# Mutating a nanobody against a Bacteroidota DUF4440 protein

The target was a DUF4440 domain-containing protein from Bacteroidota, and the sequence used may represent a single domain of it. The site lay mostly along its N-terminal helix, with a neighbouring strand and loop forming one edge.

Target sequence: MKIETVIDAEIELLTAIKKSDVLALETILHDDLLFNMPDGQTITKEFDLQSYRSGKMKIDFLEATDQIVNIIESAAVVAVAVSLKGSYDNNPINGVFKYIRVWKKIGKNLKVIAGSCVQLA

Starting nanobody (VHH): QLQLVESGGGLVQAGGSLRLSCTASGSTFSMGWFRQGPGKEREFVAYISILLNIKYYADSVKGRFTISRDNAKNTLYLQMNSLKSEDTAVYYCAAKNVPRASDDRVWGKGTRVTVSS

Computed backbone of the complex, before any changes:
Amino acid sequence: MKIETVIDAEIELLTAIKKSDVLALETILHDDLLFNMPDGQTITKEFDLQSYRSGKMKIDFLEATDQIVNIIESAAVVAVAVSLKGSYDNNPINGVFKYIRVWKKIGKNLKVIAGSCVQLA
Amino acid sequence: QLQLVESGGGLVQAGGSLRLSCTASGSTFSMGWFRQGPGKEREFVAYISILLNIKYYADSVKGRFTISRDNAKNTLYLQMNSLKSEDTAVYYCAAKNVPRASDDRVWGKGTRVTVSS
């Protein structure tokens, strides 16, 4: 697995989040995804997609910094800080969030299989 | 169709500097530099995403190379400092005009950089 493939996948994901592109997210997220939210809740792919489909998740601003990519054979572990402004269910979001995401090569494509998020600010 | 034209390659002594340029004929989502040394596979050098303001560098060039972009001129730059003989390669500009990871990059024809010892 080449580093540029992981970088491309990360950019596709963050762009899909910024644009609420549910079709892209459905392709990028693995069906068995588990993700930990900042409040300690573990969510699944369908739960995550529904927040975008329903219009509850709205992102006005997204910028990524401090990206680290470790490739481990067919998997990649990404750490990234994301500055977000927007709303969830009409409640404002304005913060910096530190993510860990795990990507797995499945066939020719990379899928997000796991992740967690903490709020830094 | 999107076209990429590189320039700025040449012969330089080790420890020297060069600046590569790549002008795109149309809108780009992201741009990067790759290189292919003699008898080697093409490898990633540096990347920039315009929308997300992300820059990324290969470990072999961190601290020595700087990627930047002039959006008004649709031009990508690679400032190469402290050049080593191992940096000898054909340098290719590459771009995407959509944010889909599975789509192919558009490639320039390359510009040759030779670092003499």

Residues are numbered sequentially along each chain, without an antibody numbering scheme. Every structure and binding outcome described here was computed, and none was measured.

The target helix presented a hydrophobic stripe of I3, I7, I11 and L14, bordered by the acidic E4, D8 and E12 and, further along, by T15, K18 and K19. In the starting model, nanobody residues F29, Y47, S49 and L52 gathered around target I11, while F34, F44 and Y56 covered the beginning of the helix. Nanobody I54 rested against A64 on the target strand. From CDR3, K96 and R105 formed salt bridges to target D8, and P99 and A101 lay against the helix. This design was the first parent, the term used here for the best design so far, from which each mutant was made and against which it was judged.

## 1. S30F

S30F, in CDR1, gave a large predicted loss of binding. The serine had made no persistent contact with the target, and with phenylalanine the nanobody could no longer be placed reliably. Position 30 adjoins F29, which lay on target I11 and T15, so there may have been no room for another ring.

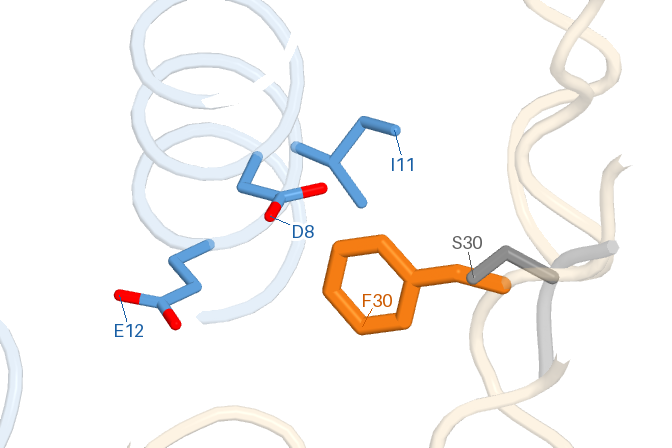
The S30F site, with the old side chain in gray, the new one in orange and target D8, I11 and E12 in blue. These views use one predicted model apiece and draw its polar contacts as dashes; some don't hold up in repeat predictions, and the text doesn't count them.

## 2. S49V

S49V, in CDR2, left computed binding essentially unchanged. Valine sat against target I11 as serine had, while nanobody Y56 exchanged its contact with target I3 for one with I11. A small branched side chain apparently fitted without adding anything, and the parent kept its serine.

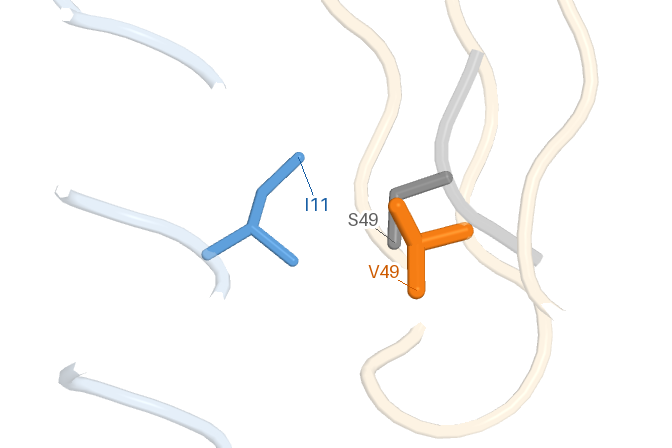
S49V shown with target I11.

## 3. M31E

The M31E mutant was expected to be a weaker binder. Neither side chain engaged the target consistently, so the contacts offered no explanation. This methionine, at the end of CDR1, normally points into the core of a VHH, where a buried charge could disturb the support for the loop.

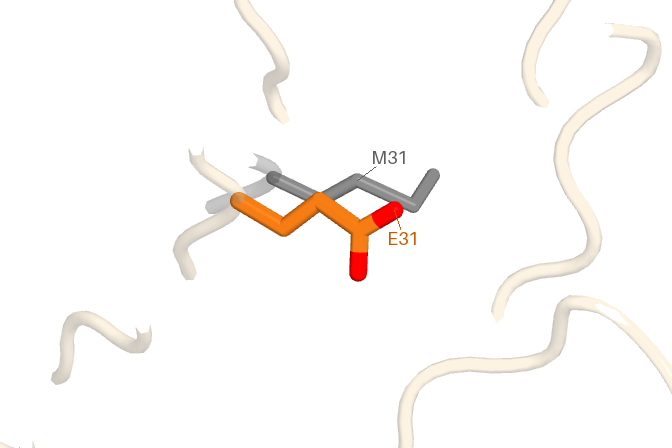
The M31E site, with no target residue near enough to be drawn.

## 4. L52F

With L52F, in CDR2, computed binding went down. Leucine had lain against target I11 and L14. Phenylalanine kept L14 and reached target T15, K18 and L62, but gave up I11. The wider reach probably did not compensate for leaving the middle of the hydrophobic stripe.

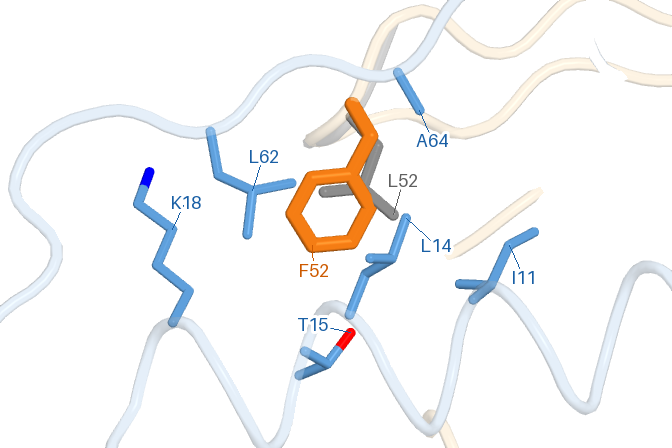
L52F among target I11, L14, T15, K18, L62 and A64.

## 5. R100H

R100H, in CDR3, was predicted to weaken binding sharply. The arginine had only grazed target E12, yet the histidine mutant had no dependable binding orientation. So light a contact hardly explained the effect. Arginine may have supplied useful positive charge near the acidic side of the helix, or helped to shape CDR3.

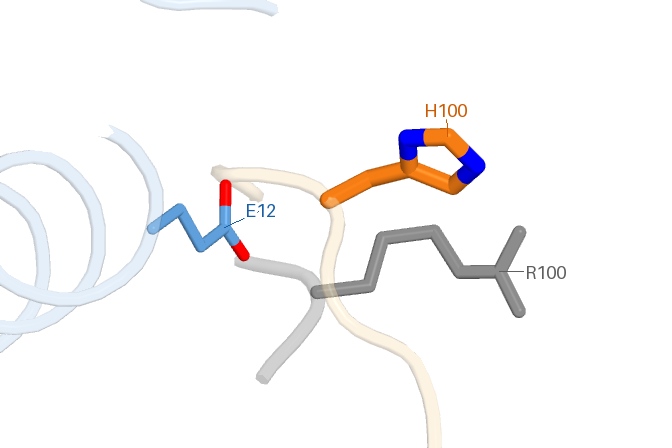
R100H beside target E12.

## 6. R100Q

R100Q brought a predicted loss. In place of a defined complex with arginine at the fringe of target E12, the model gave only an uncertain placement. Glutamine is fairly long and can donate hydrogen bonds, but it is neutral, which suggested that polarity alone could not stand in for arginine.

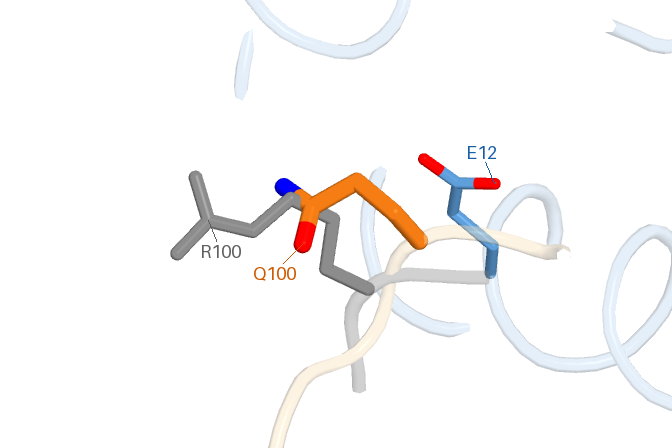
R100Q shown with target E12.

## 7. L52H

Computed binding fell steeply with L52H. Leucine's fit against target I11 and L14 gave way to a complex too uncertain to interpret. A flat, polar imidazole was presumably a poor partner for these aliphatic side chains.

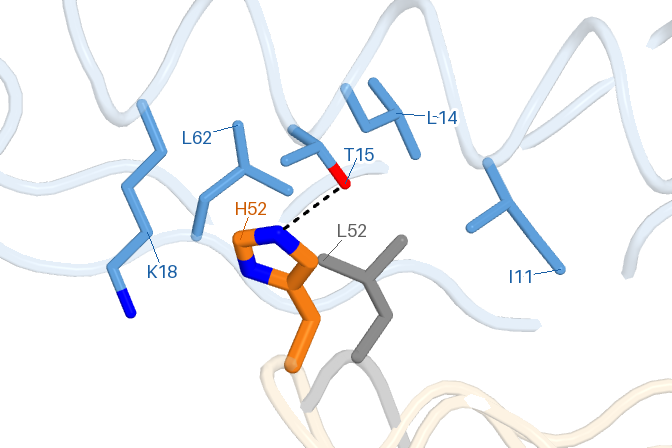
L52H with target I11, L14, T15, K18 and L62.

## 8. L52Y

L52Y was expected to make a much weaker binder. No reliable arrangement emerged to show what became of leucine's contacts with target I11 and L14. Phenylalanine, histidine and tyrosine differ widely in polarity and all lost ground, so the shape of a rigid ring seemed the likelier common problem.

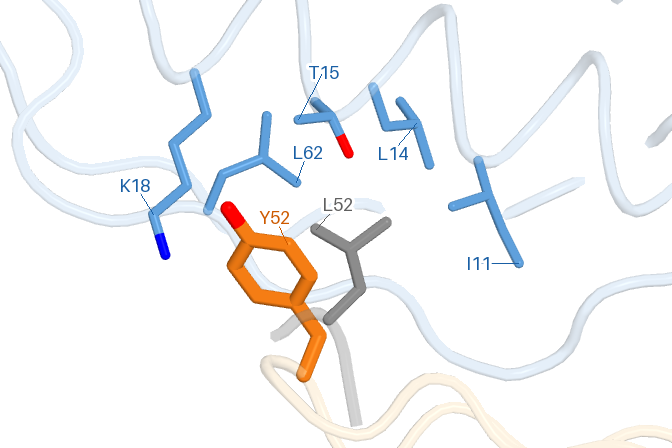
L52Y superimposed on the parent's pose, with target I11, L14, T15, K18 and L62.

## 9. F29L

F29L, in CDR1, produced a large predicted loss. The phenylalanine had covered target I11 and T15, whereas the leucine mutant found no well-defined position on the target. Hydrophobicity alone was apparently insufficient here, and the breadth of the ring may have been needed to span successive turns of the helix.

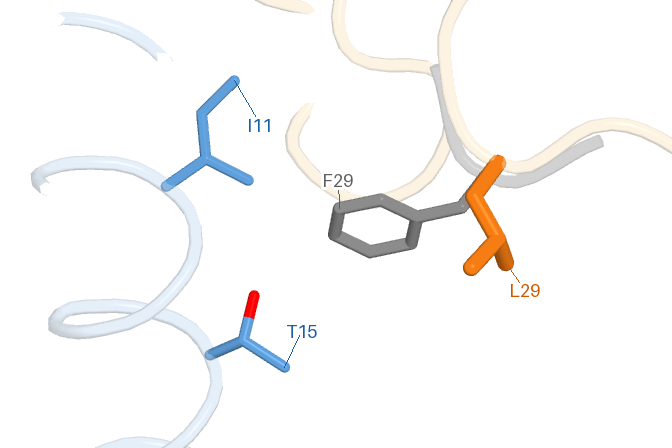
F29L beside target I11 and T15.

## 10. R100A

With R100A, computed binding dropped a long way. Trimming the side chain to a methyl group removed the charge and the reach towards target E12, and the docking became uncertain. This again suggested that arginine did more than its marginal contact showed.

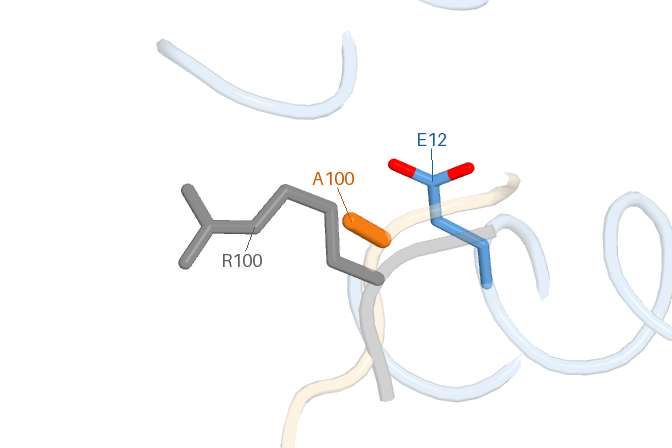
The R100A site and target E12.

## 11. S49I

S49I was predicted to weaken binding greatly. Serine had fitted against target I11, but the isoleucine mutant could not be positioned with any certainty. Since valine had been tolerated and isoleucine is only one carbon larger, the space beside I11 appeared to have a strict size limit.

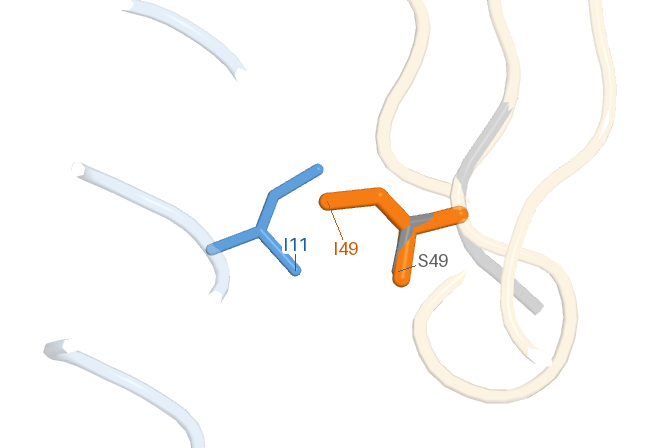
S49I overlaid on the parent's pose, next to target I11.

## 12. A101I

The CDR3 mutation A101I led to a severe predicted loss. Alanine had nestled against target D8 and E12, with its backbone hydrogen-bonded to E12, and isoleucine left no trustworthy model of the complex. A bulky, branched side chain probably kept the loop from approaching the helix so closely.

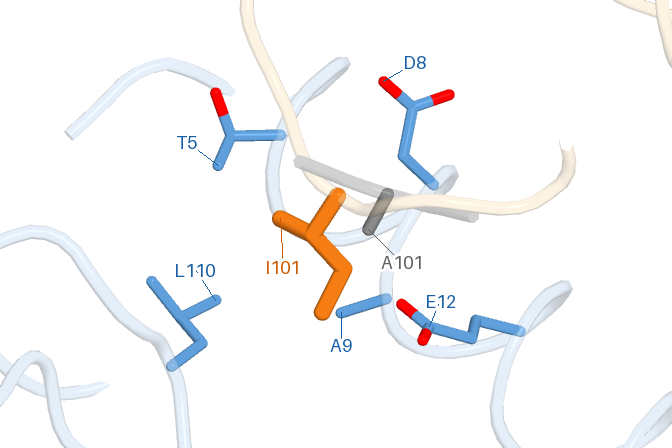
A101I with target T5, D8, A9, E12 and L110.

## 13. I54S

I54S, in CDR2, gave a large predicted gain. Isoleucine had simply leaned on target A64, whereas serine kept that contact and also hydrogen-bonded to the A64 backbone. Nearby, nanobody Y56 traded target I3 for I11, and nanobody Y47 lost its contact with target I7.

The same Y56 exchange had accompanied S49V without benefit, which made the new hydrogen bond the more plausible cause. An exposed strand can offer backbone groups that a hydroxyl satisfies and a hydrocarbon cannot, and the smaller side chain may also have eased the fit. This mutant became the parent.

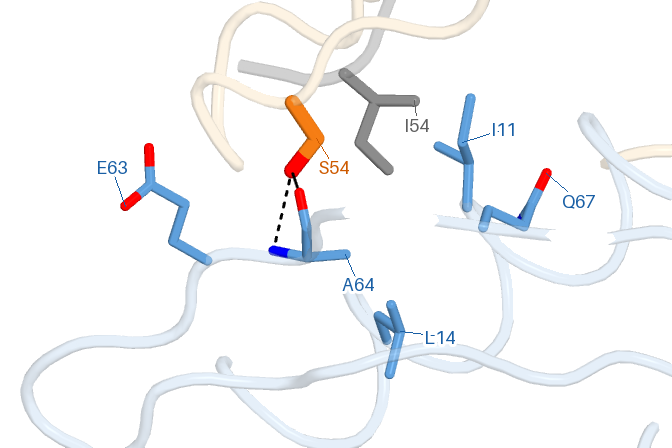
I54S with target I11, L14, E63, A64 and Q67.

## 14. V98T

Computed binding went up when V98T was added in CDR3. Neither valine nor threonine made lasting contact with the target, so the interface did not explain the gain. The two have nearly the same shape, and replacing a methyl with a hydroxyl may have suited the solvent exposure or conformation of the loop. The parent now carried I54S/V98T.

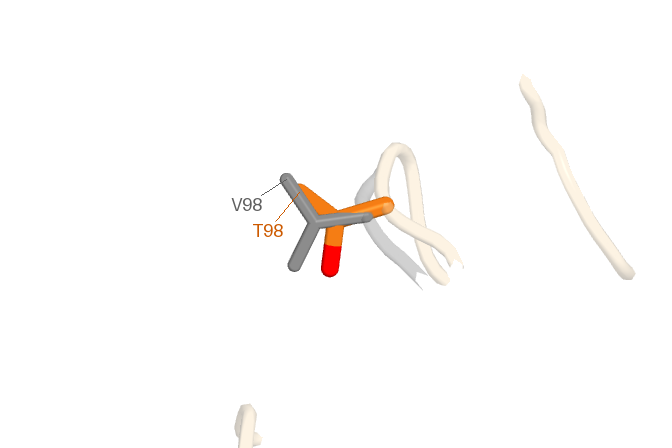
The V98T site, where no target residue lies close enough to be shown.

## 15. L51D

L51D, in CDR2, was predicted to strengthen binding. Leucine had only skimmed target T15, K18 and K19, while the aspartate residue made a backbone hydrogen bond to K18. No salt bridge was seen, but an acidic group near these lysines was plausibly a better match than a poorly buried leucine. The mutation was kept, making I54S/V98T/L51D the parent.

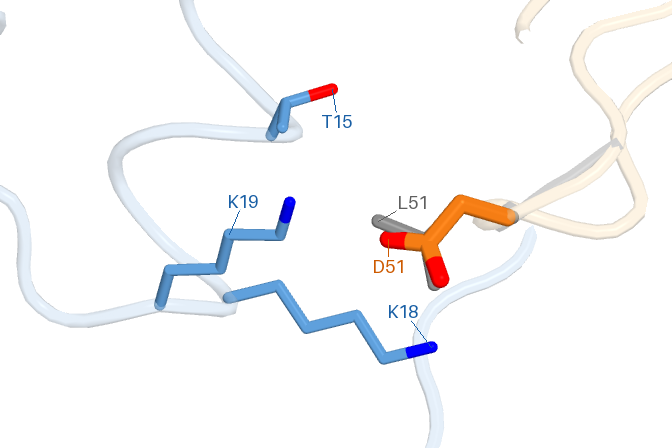
L51D beside target T15, K18 and K19.

## 16. L52Y

L52Y, made this time in the I54S/V98T/L51D parent, resulted in a predicted loss. Leucine had contacted target I11, L14 and K18. Tyrosine lay against target L14 and L62 and hydrogen-bonded to the backbone of I11, but no longer packed against I11 or K18. The backbone hydrogen bond between nanobody D51 and target K18 also disappeared. The new polar contact apparently did not repay what the ring displaced.

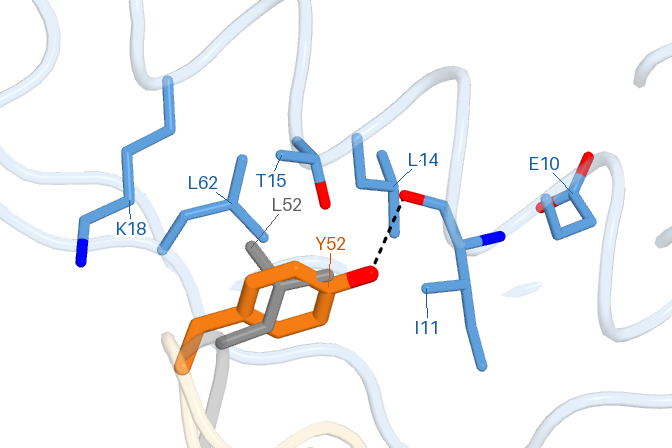
L52Y among target E10, I11, L14, T15, K18 and L62.

## 17. R100M

The R100M mutant was expected to be a far weaker binder. Methionine brushed target E12 as lightly as arginine had, so the contacts did not account for the difference. Because methionine retains much of arginine's length and flexibility, the result pointed to the charged guanidinium group, which every replacement at this position lacked.

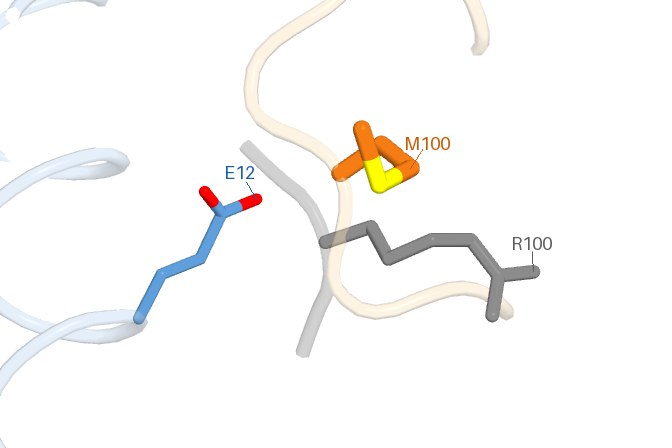
R100M shown with target E12.

## The final design and what the target favored

The best design was the starting nanobody with L51D/I54S/V98T. It was predicted to bind far more strongly than the start, and its interface was modelled with confidence.

Final sequence: QLQLVESGGGLVQAGGSLRLSCTASGSTFSMGWFRQGPGKEREFVAYISIDLNSKYYADSVKGRFTISRDNAKNTLYLQMNSLKSEDTAVYYCAAKNTPRASDDRVWGKGTRVTVSS

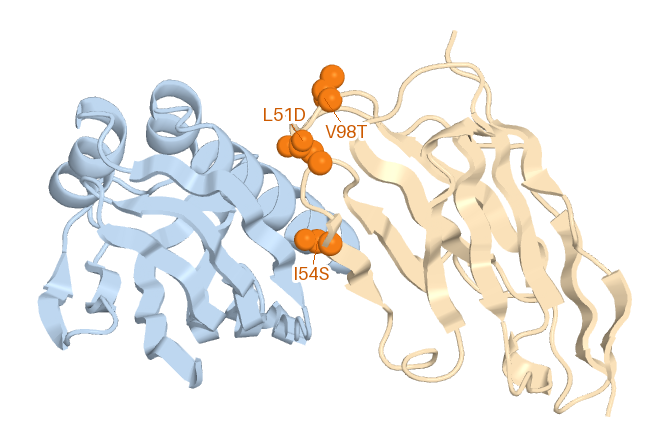
The whole final complex, with the target in pale blue, the nanobody in pale orange and the side chains of D51, S54 and T98 as orange spheres.

The predictions favored a closely fitted, largely hydrophobic surface around target I11, supplied by nanobody F29, Y47, S49, L52 and Y56. Within it, they preferred an aromatic ring to leucine at 29, leucine to any ring tried at 52, and a side chain no larger than valine at 49. Nanobody F44 extended this cover to target I3 and I7, and F34 lay against target E4.

Around that core, the models favored polar groups matched to their surroundings. On the strand side, a small hydroxyl at nanobody position 54 bonded to the backbone of target A64, and nanobody K62 reached the backbone of target Q67. Near target K18 and K19, aspartate was preferred to leucine at 51. Along the acidic flank, nanobody K96 and R105 paired with target D8, although neither was tested by mutation. Elsewhere in CDR3, P99 rested on target T15, and the predictions favored a small residue at 101, arginine at 100 and threonine at 98, the last two despite little or no direct contact.

The predictions argued against added bulk at nanobody positions 30 and 101, isoleucine at 49, rings at 52, an acidic residue at 31 and the removal of R100. Computed binding rose where hydrophobic side chains at or beyond the rim became suitable polar ones, while the core around target I11 stayed in place.